Researcher: The target is a Bet v1-like protein from Marinobacter, possibly a single domain of it. The binder is a 67-residue minibinder.

Target: MKLSNPRFKEASFVRTTFVATPEHKTTIKDLESPEYWSHVAAQLKPFDKIEVIPEDGSFYAELLVIDVKRAAATVSVLCHHKLCSDKAPEADAEYVMEFSGGHTKWRVKRVSDNEVLKDGMTKDEAQKYLSSHEKAMAA

Starting binder: SMELARLIRRYRSNLRDIYKARDQVLARGAESPADQKMLARLEKGIAEHERELDQLEAAWAAEGGPS

What is the site like?

Modeller: Two binder helices lie against target strands bearing hydrophobic F47, L64, I66 and L78 and charged K49, D67 and K69, and against a target loop from A11 to R15. All structures and binding effects here are computed, not measured. Each mutant is a changed binder, compared with the reference, the best design so far.

Researcher: Take I18M/H49K. These binder residues, one on each helix, both rest on target F47.

Modeller: Predicted binding is improved, and this becomes the reference. M18 reaches target L64 as well as F47, while binder K49 hydrogen-bonds to the backbone of target V14. Binder N14 trades its hydrogen bond to target R15 for one to the F47 backbone. Longer, flexible side chains may fit better here, though neither change is isolated.

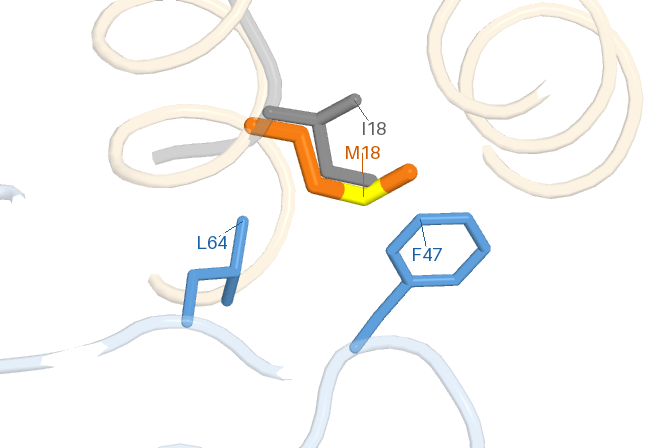
I18M beside target F47 and L64, with the old side chain gray, the new one orange and the target blue. Each close-up shows one of several predicted models, with close polar atoms joined by dashes; the text goes by what most predictions agree on, which may be fewer bonds.

Researcher: What about R10Q/K37R? R10 leans on target V14, and K37 has no lasting contact.

Modeller: Predicted binding is essentially unchanged, so the reference stays. Q10 still meets target V14 and R37 finds no steady partner, suggesting that position 10 can do without its charge.

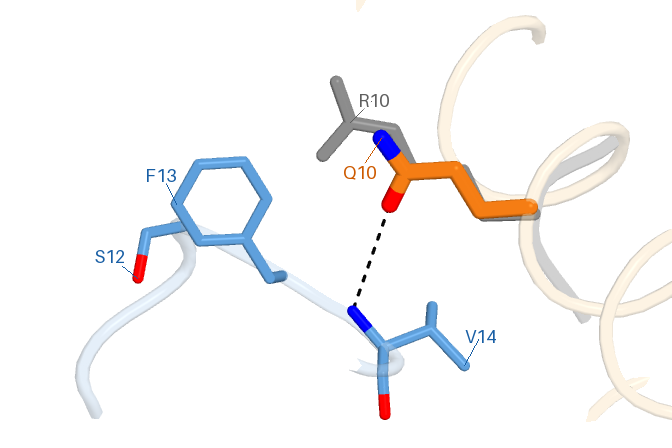
R10Q with target S12, F13 and V14.

Researcher: And N14D/A21Q? N14 touches target V14 and R15 and bonds to the F47 backbone. A21 grazes target L64, S76 and L78.

Modeller: Predicted affinity falls sharply, and no reliable pose emerges. Aspartate lacks asparagine's hydrogen-bond donor, and glutamine may crowd the space around position 21.

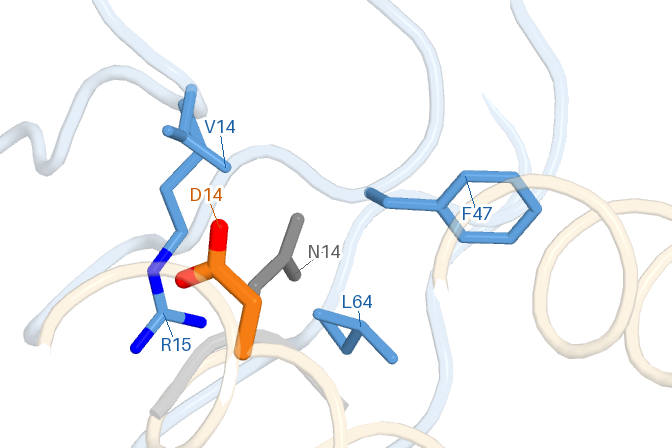
N14D on the reference pose, with target V14, R15, F47 and L64.

Researcher: In S13E/M38I/L56Y/A61K, S13 hydrogen-bonds to target R15, M38 touches target I66, L56 touches target P6, and A61 has no partner.

Modeller: This scores above the reference and replaces it, so all four changes carry forward. I38 contacts target T74 as well as I66, and its branched shape may suit that surface. E13 only brushes target R15, Y56 only brushes target F13, and K61 stays free. No one change can be credited.

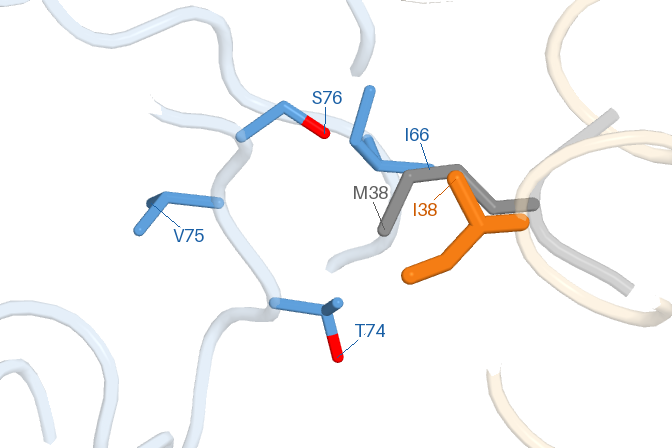
M38I with target I66, T74, V75 and S76.

Researcher: How does E13I/D17S/Q24N/L42H fare? E13 is near target R15, and D17 forms salt bridges with target R15 and K49. Q24 bonds to the target backbone at V77 and L78, and L42 sits on target I66.

Modeller: It is predicted to bind far worse, with no dependable placement. Serine cannot form those salt bridges, asparagine may fall short of the backbone, and histidine brings polarity to a hydrophobic contact.

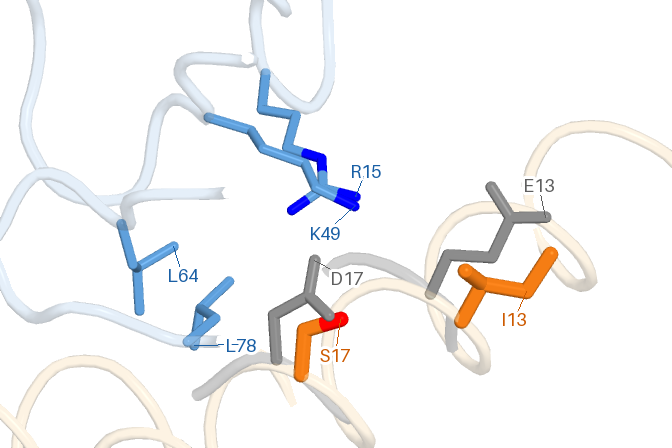
D17S and E13I on the reference pose, with target R15, K49, L64 and L78.

Researcher: Consider R10L/M18L/Q24D/K49R. R10, Q24 and binder K49 each bond to the target backbone, at A11, V77/L78 and V14 respectively. M18 covers target F47 and L64.

Modeller: Predicted binding is reduced. L18 keeps both contacts, but L10 only rests on target V14, D24 skims target V77, and R49 lies against target F47. Losing backbone hydrogen bonds at all three positions is the likely cost.

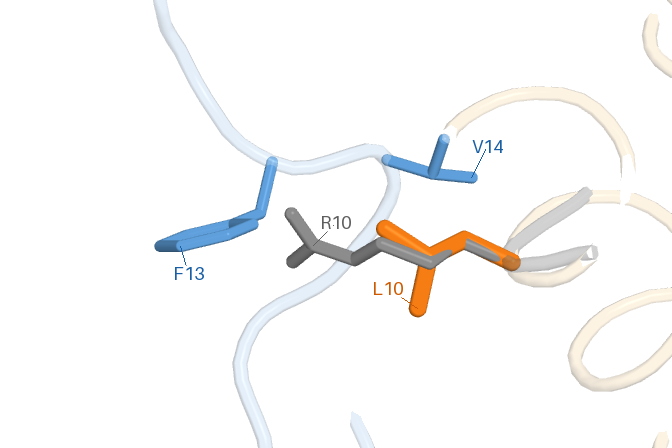
R10L in the mutant's pose, with target F13 and V14.

Researcher: What of N14K/L42V? N14 links the target loop to the F47 backbone, and L42 contacts target I66.

Modeller: It scores far below the reference. K14 touches target F47 without the hydrogen bond, while V42 still reaches I66. Binder M18 loses target L64, I38 loses T74, and binder K49 loses its backbone bond. The wider loosening suggests a poor fit, and lysine near target R15 may add repulsion.

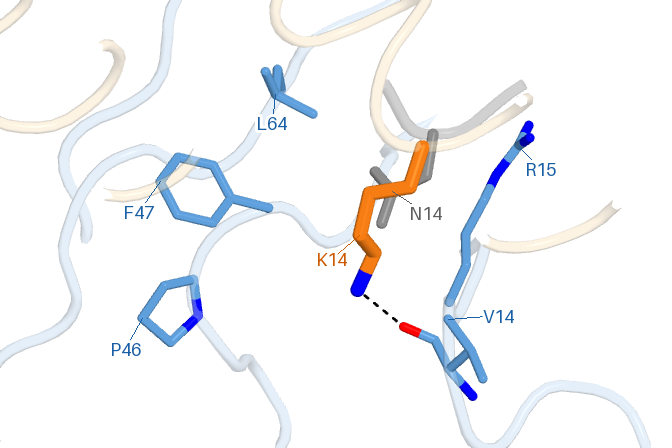
N14K with target V14, R15, P46, F47 and L64.

Researcher: Take M18P/A21V/R41Y/G45N. M18 and, lightly, G45 touch target F47, while A21 sits near target L64. R41 lies on target I66 and forms a salt bridge with D67.

Modeller: The set is predicted to be strongly deleterious, and the pose is uncertain. Proline probably disrupts the first helix, tyrosine gives up the salt bridge, and positions 21 and 45 may lack room for growth.

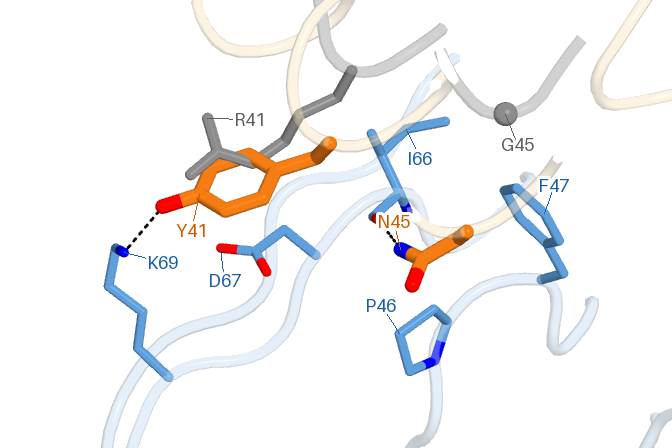
R41Y and G45N with target P46, F47, I66, D67 and K69.

Researcher: And E13R/K20H/A21N/L42D? E13 borders target R15, K20 lies along target L78 and bonds to its backbone, A21 grazes L78, and L42 meets target I66.

Modeller: Predicted binding is greatly reduced, without a convincing pose. Aspartate against hydrophobic I66 is probably costly, and histidine may not reach the backbone as lysine does.

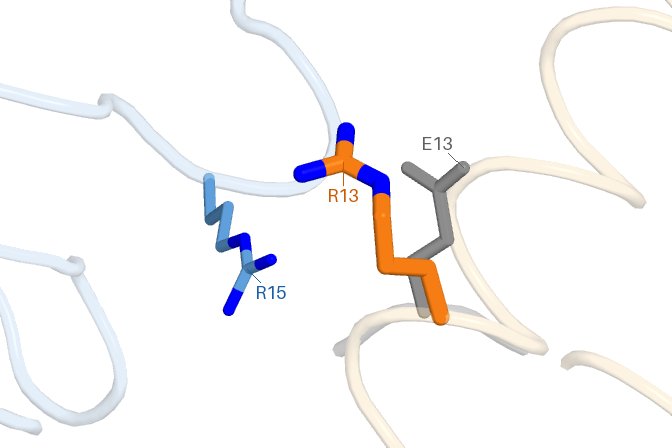
E13R on the reference pose, with target R15.

Researcher: What happens with D17N/A21M/I38M/R41Y? D17 and R41 supply salt bridges, A21 makes only light contact, and I38 touches target I66 and T74.

Modeller: Predicted affinity falls steeply, and the binder sits differently. N17 bonds to the backbone of target P46, M21 spreads over target P46, F47, L64 and I66, M38 keeps I66, and Y41 moves to T74. The new packing apparently cannot replace the original charge pairing.

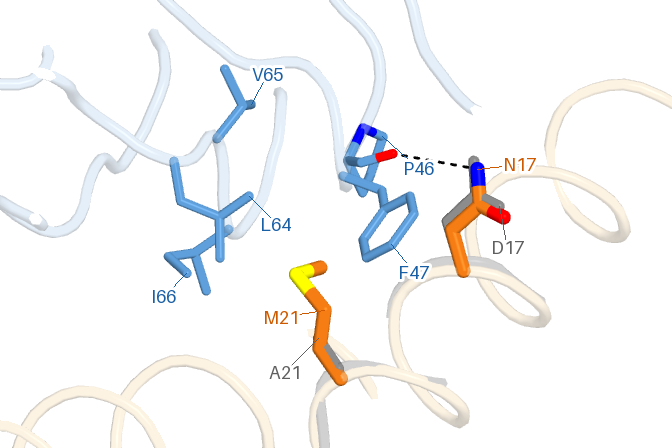
D17N and A21M in the mutant's pose, with target P46, F47, L64, V65 and I66.

Researcher: In N14I/D17S/I38F/R41F, N14 bonds to the target F47 backbone, D17 pairs with target R15 and K49, I38 rests on target I66, and R41 pairs with target D67.

Modeller: That scores far below the reference and has no trustworthy pose. The replacements cannot make those bonds, and extra hydrophobic bulk seems no substitute.

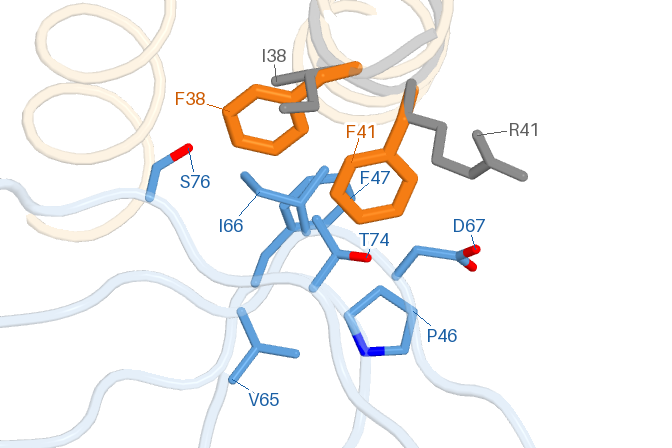
R41F and I38F on the reference pose, with target P46, F47, V65, I66, D67, T74 and S76.

Researcher: How about N14D/R41V, at the residues bonded to the target's F47 backbone and D67?

Modeller: Predicted binding is much reduced, and the binder cannot be placed with confidence. Each helix probably loses a polar anchor, since aspartate cannot donate the hydrogen bond and valine is short and uncharged.

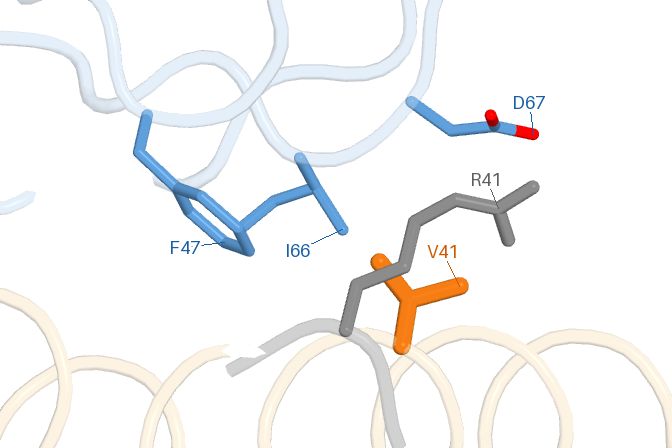
R41V with target F47, I66 and D67.

Researcher: L7A/R10N/Y11I/N14R lies along the target loop. L7 touches target F13, R10 bonds to target A11, and Y11 and N14 touch target V14.

Modeller: It is predicted to bind worse. A7 and I11 lose contact, and N10 shifts to target R15. R14 retains the F47 backbone bond and adds one to target T17, but binder D17 loses its salt bridge to R15 and binder K49 its bond to V14. The weaker hold on the loop probably outweighs the gain.

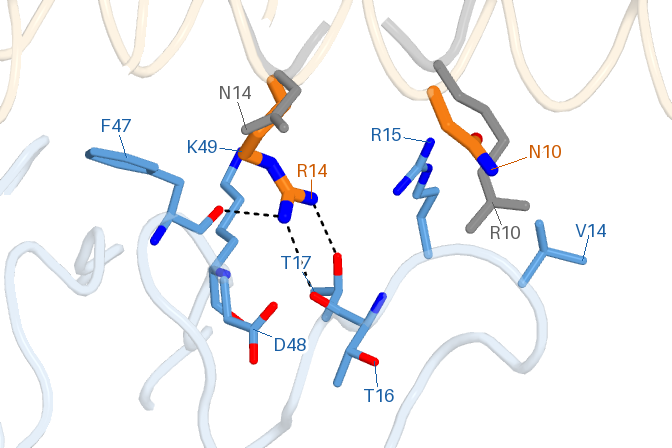
N14R and R10N with target V14, R15, T16, T17, F47, D48 and K49.

Researcher: Consider E13I/K20R/A21V/G45H. K20 bonds to the backbone of target L78, while E13, A21 and G45 just brush target R15, L64 and F47 respectively.

Modeller: Predicted affinity falls a long way, leaving no reliable pose. Light contact need not mean spare room: larger residues at 21 and 45 may hold the helices off the target.

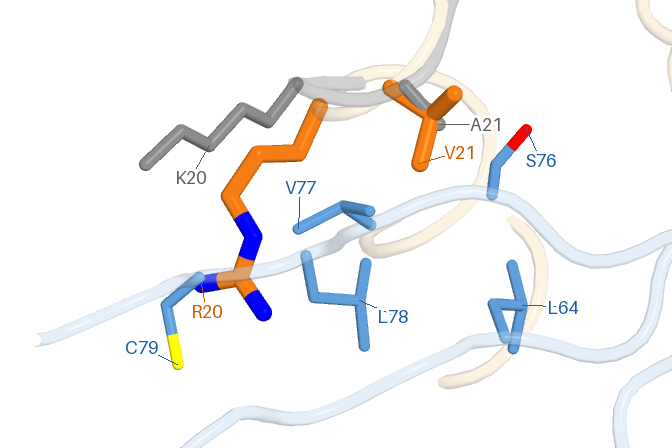
K20R and A21V with target L64, S76, V77, L78 and C79.

Researcher: And D17E/Q24L/I38M/L42V? D17 pairs with target R15 and K49, Q24 bonds to the target backbone, and I38 and L42 share target I66.

Modeller: These are predicted to be highly deleterious together, with the placement unresolved. Leucine cannot make glutamine's hydrogen bonds. Glutamate keeps the charge but may reach too far, though its own effect is unknown.

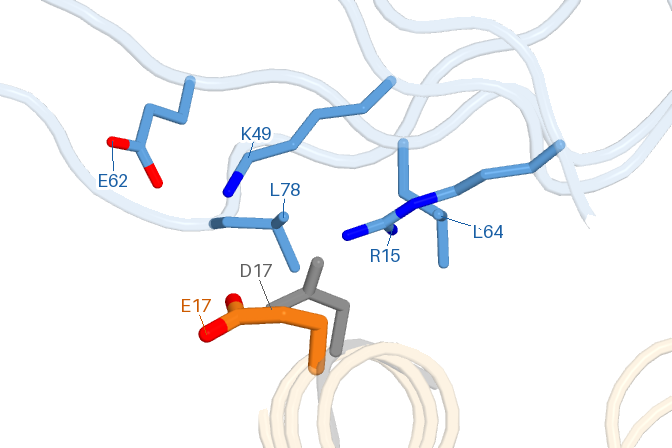
D17E on the reference pose, with target R15, K49, E62, L64 and L78.

Researcher: What about M18W/I38F? M18 lies on target F47 and L64, and I38 on target I66 and T74.

Modeller: The pair scores far below the reference, with no credible pose. Both residues remain hydrophobic, so the likely trouble is that one or both rigid rings are too bulky.

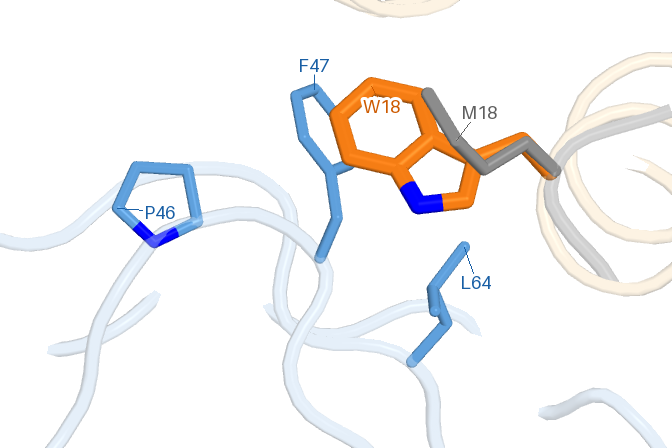
M18W on the reference pose, with target P46, F47 and L64.

Researcher: In R10Y/E13R, R10 touches target A11 and V14 and bonds to the A11 backbone, while E13 skims target R15.

Modeller: Predicted affinity falls. Y10 keeps the packing without the hydrogen bond, and R13 stays near target R15. Binder L7 loses target F13, although binder E63 gains a salt bridge to target R7. Like charges at R15 and a looser hold on the loop may both contribute.

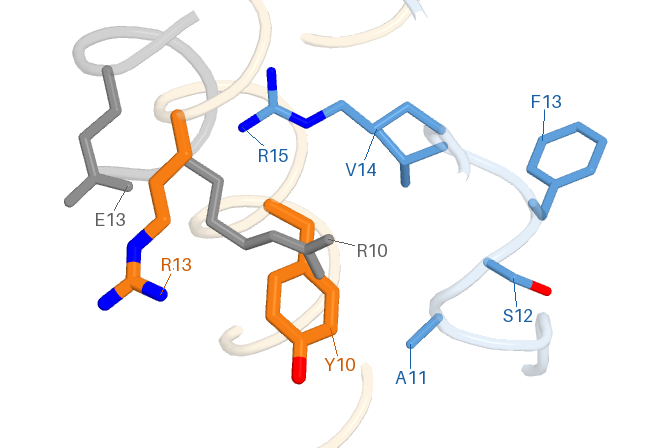
R10Y and E13R with target A11, S12, F13, V14 and R15.

Researcher: Take L7K/R10E/N14D/R41Q. L7, R10 and N14 line the target loop, and R41 pairs with target D67.

Modeller: It is predicted to bind much worse, and the pose shifts. K7 and E10 have no steady partners, D14 hardly reaches target R15 and F47, and Q41 keeps only target I66. Binder K49 also loses its backbone bond. Both helices seem to lose their anchoring.

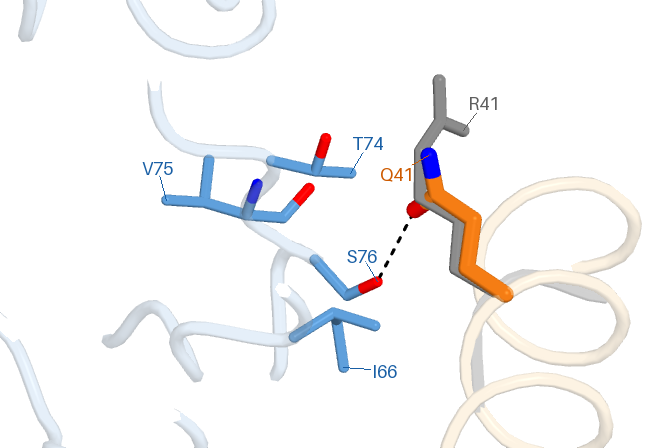
R41Q in the mutant's pose, with target I66, T74, V75 and S76.

Researcher: Which design comes out best overall?

Modeller: The one carrying S13E/I18M/M38I/H49K/L56Y/A61K. It is predicted to bind far better than the start, with a confidently modelled interface.

Final binder: SMELARLIRRYRENLRDMYKARDQVLARGAESPADQKILARLEKGIAEKERELDQYEAAWKAEGGPS

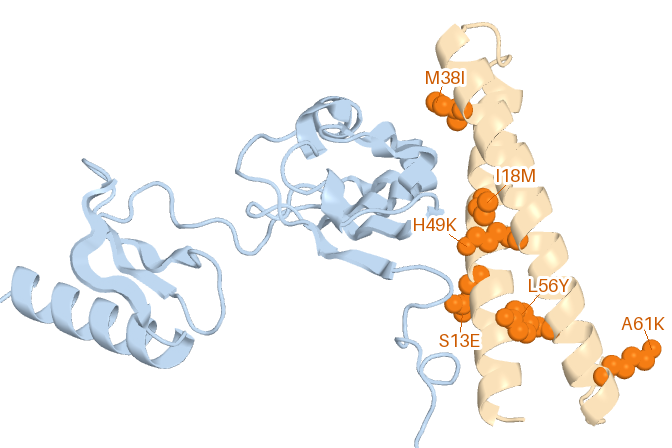
The final complex, with the target pale blue, the binder pale orange and the changed side chains as orange spheres.

Researcher: So what does this target want from a binder?

Modeller: The predictions favor moderately sized aliphatic side chains on its hydrophobic strands: binder M18 on target F47 and L64, and I38 and L42 on target I66. Around these they favor matched charges, with binder D17 facing target R15 and K49, and binder R41 facing target D67.

They also favor hydrogen-bond donors that reach the target backbone: binder N14 to F47, K20 and Q24 to the V77/L78 stretch, and binder K49 to V14. Binder L7, R10 and Y11 cover the target loop, where glutamine at 10 appears tolerated.

They disfavor aromatic bulk at binder positions 18 and 38, larger residues at 21 and 45, polar or shorter ones at 42, proline within the helix, and replacing N14, D17 or R41. Every mutant combines changes, so these preferences for individual positions remain inferences.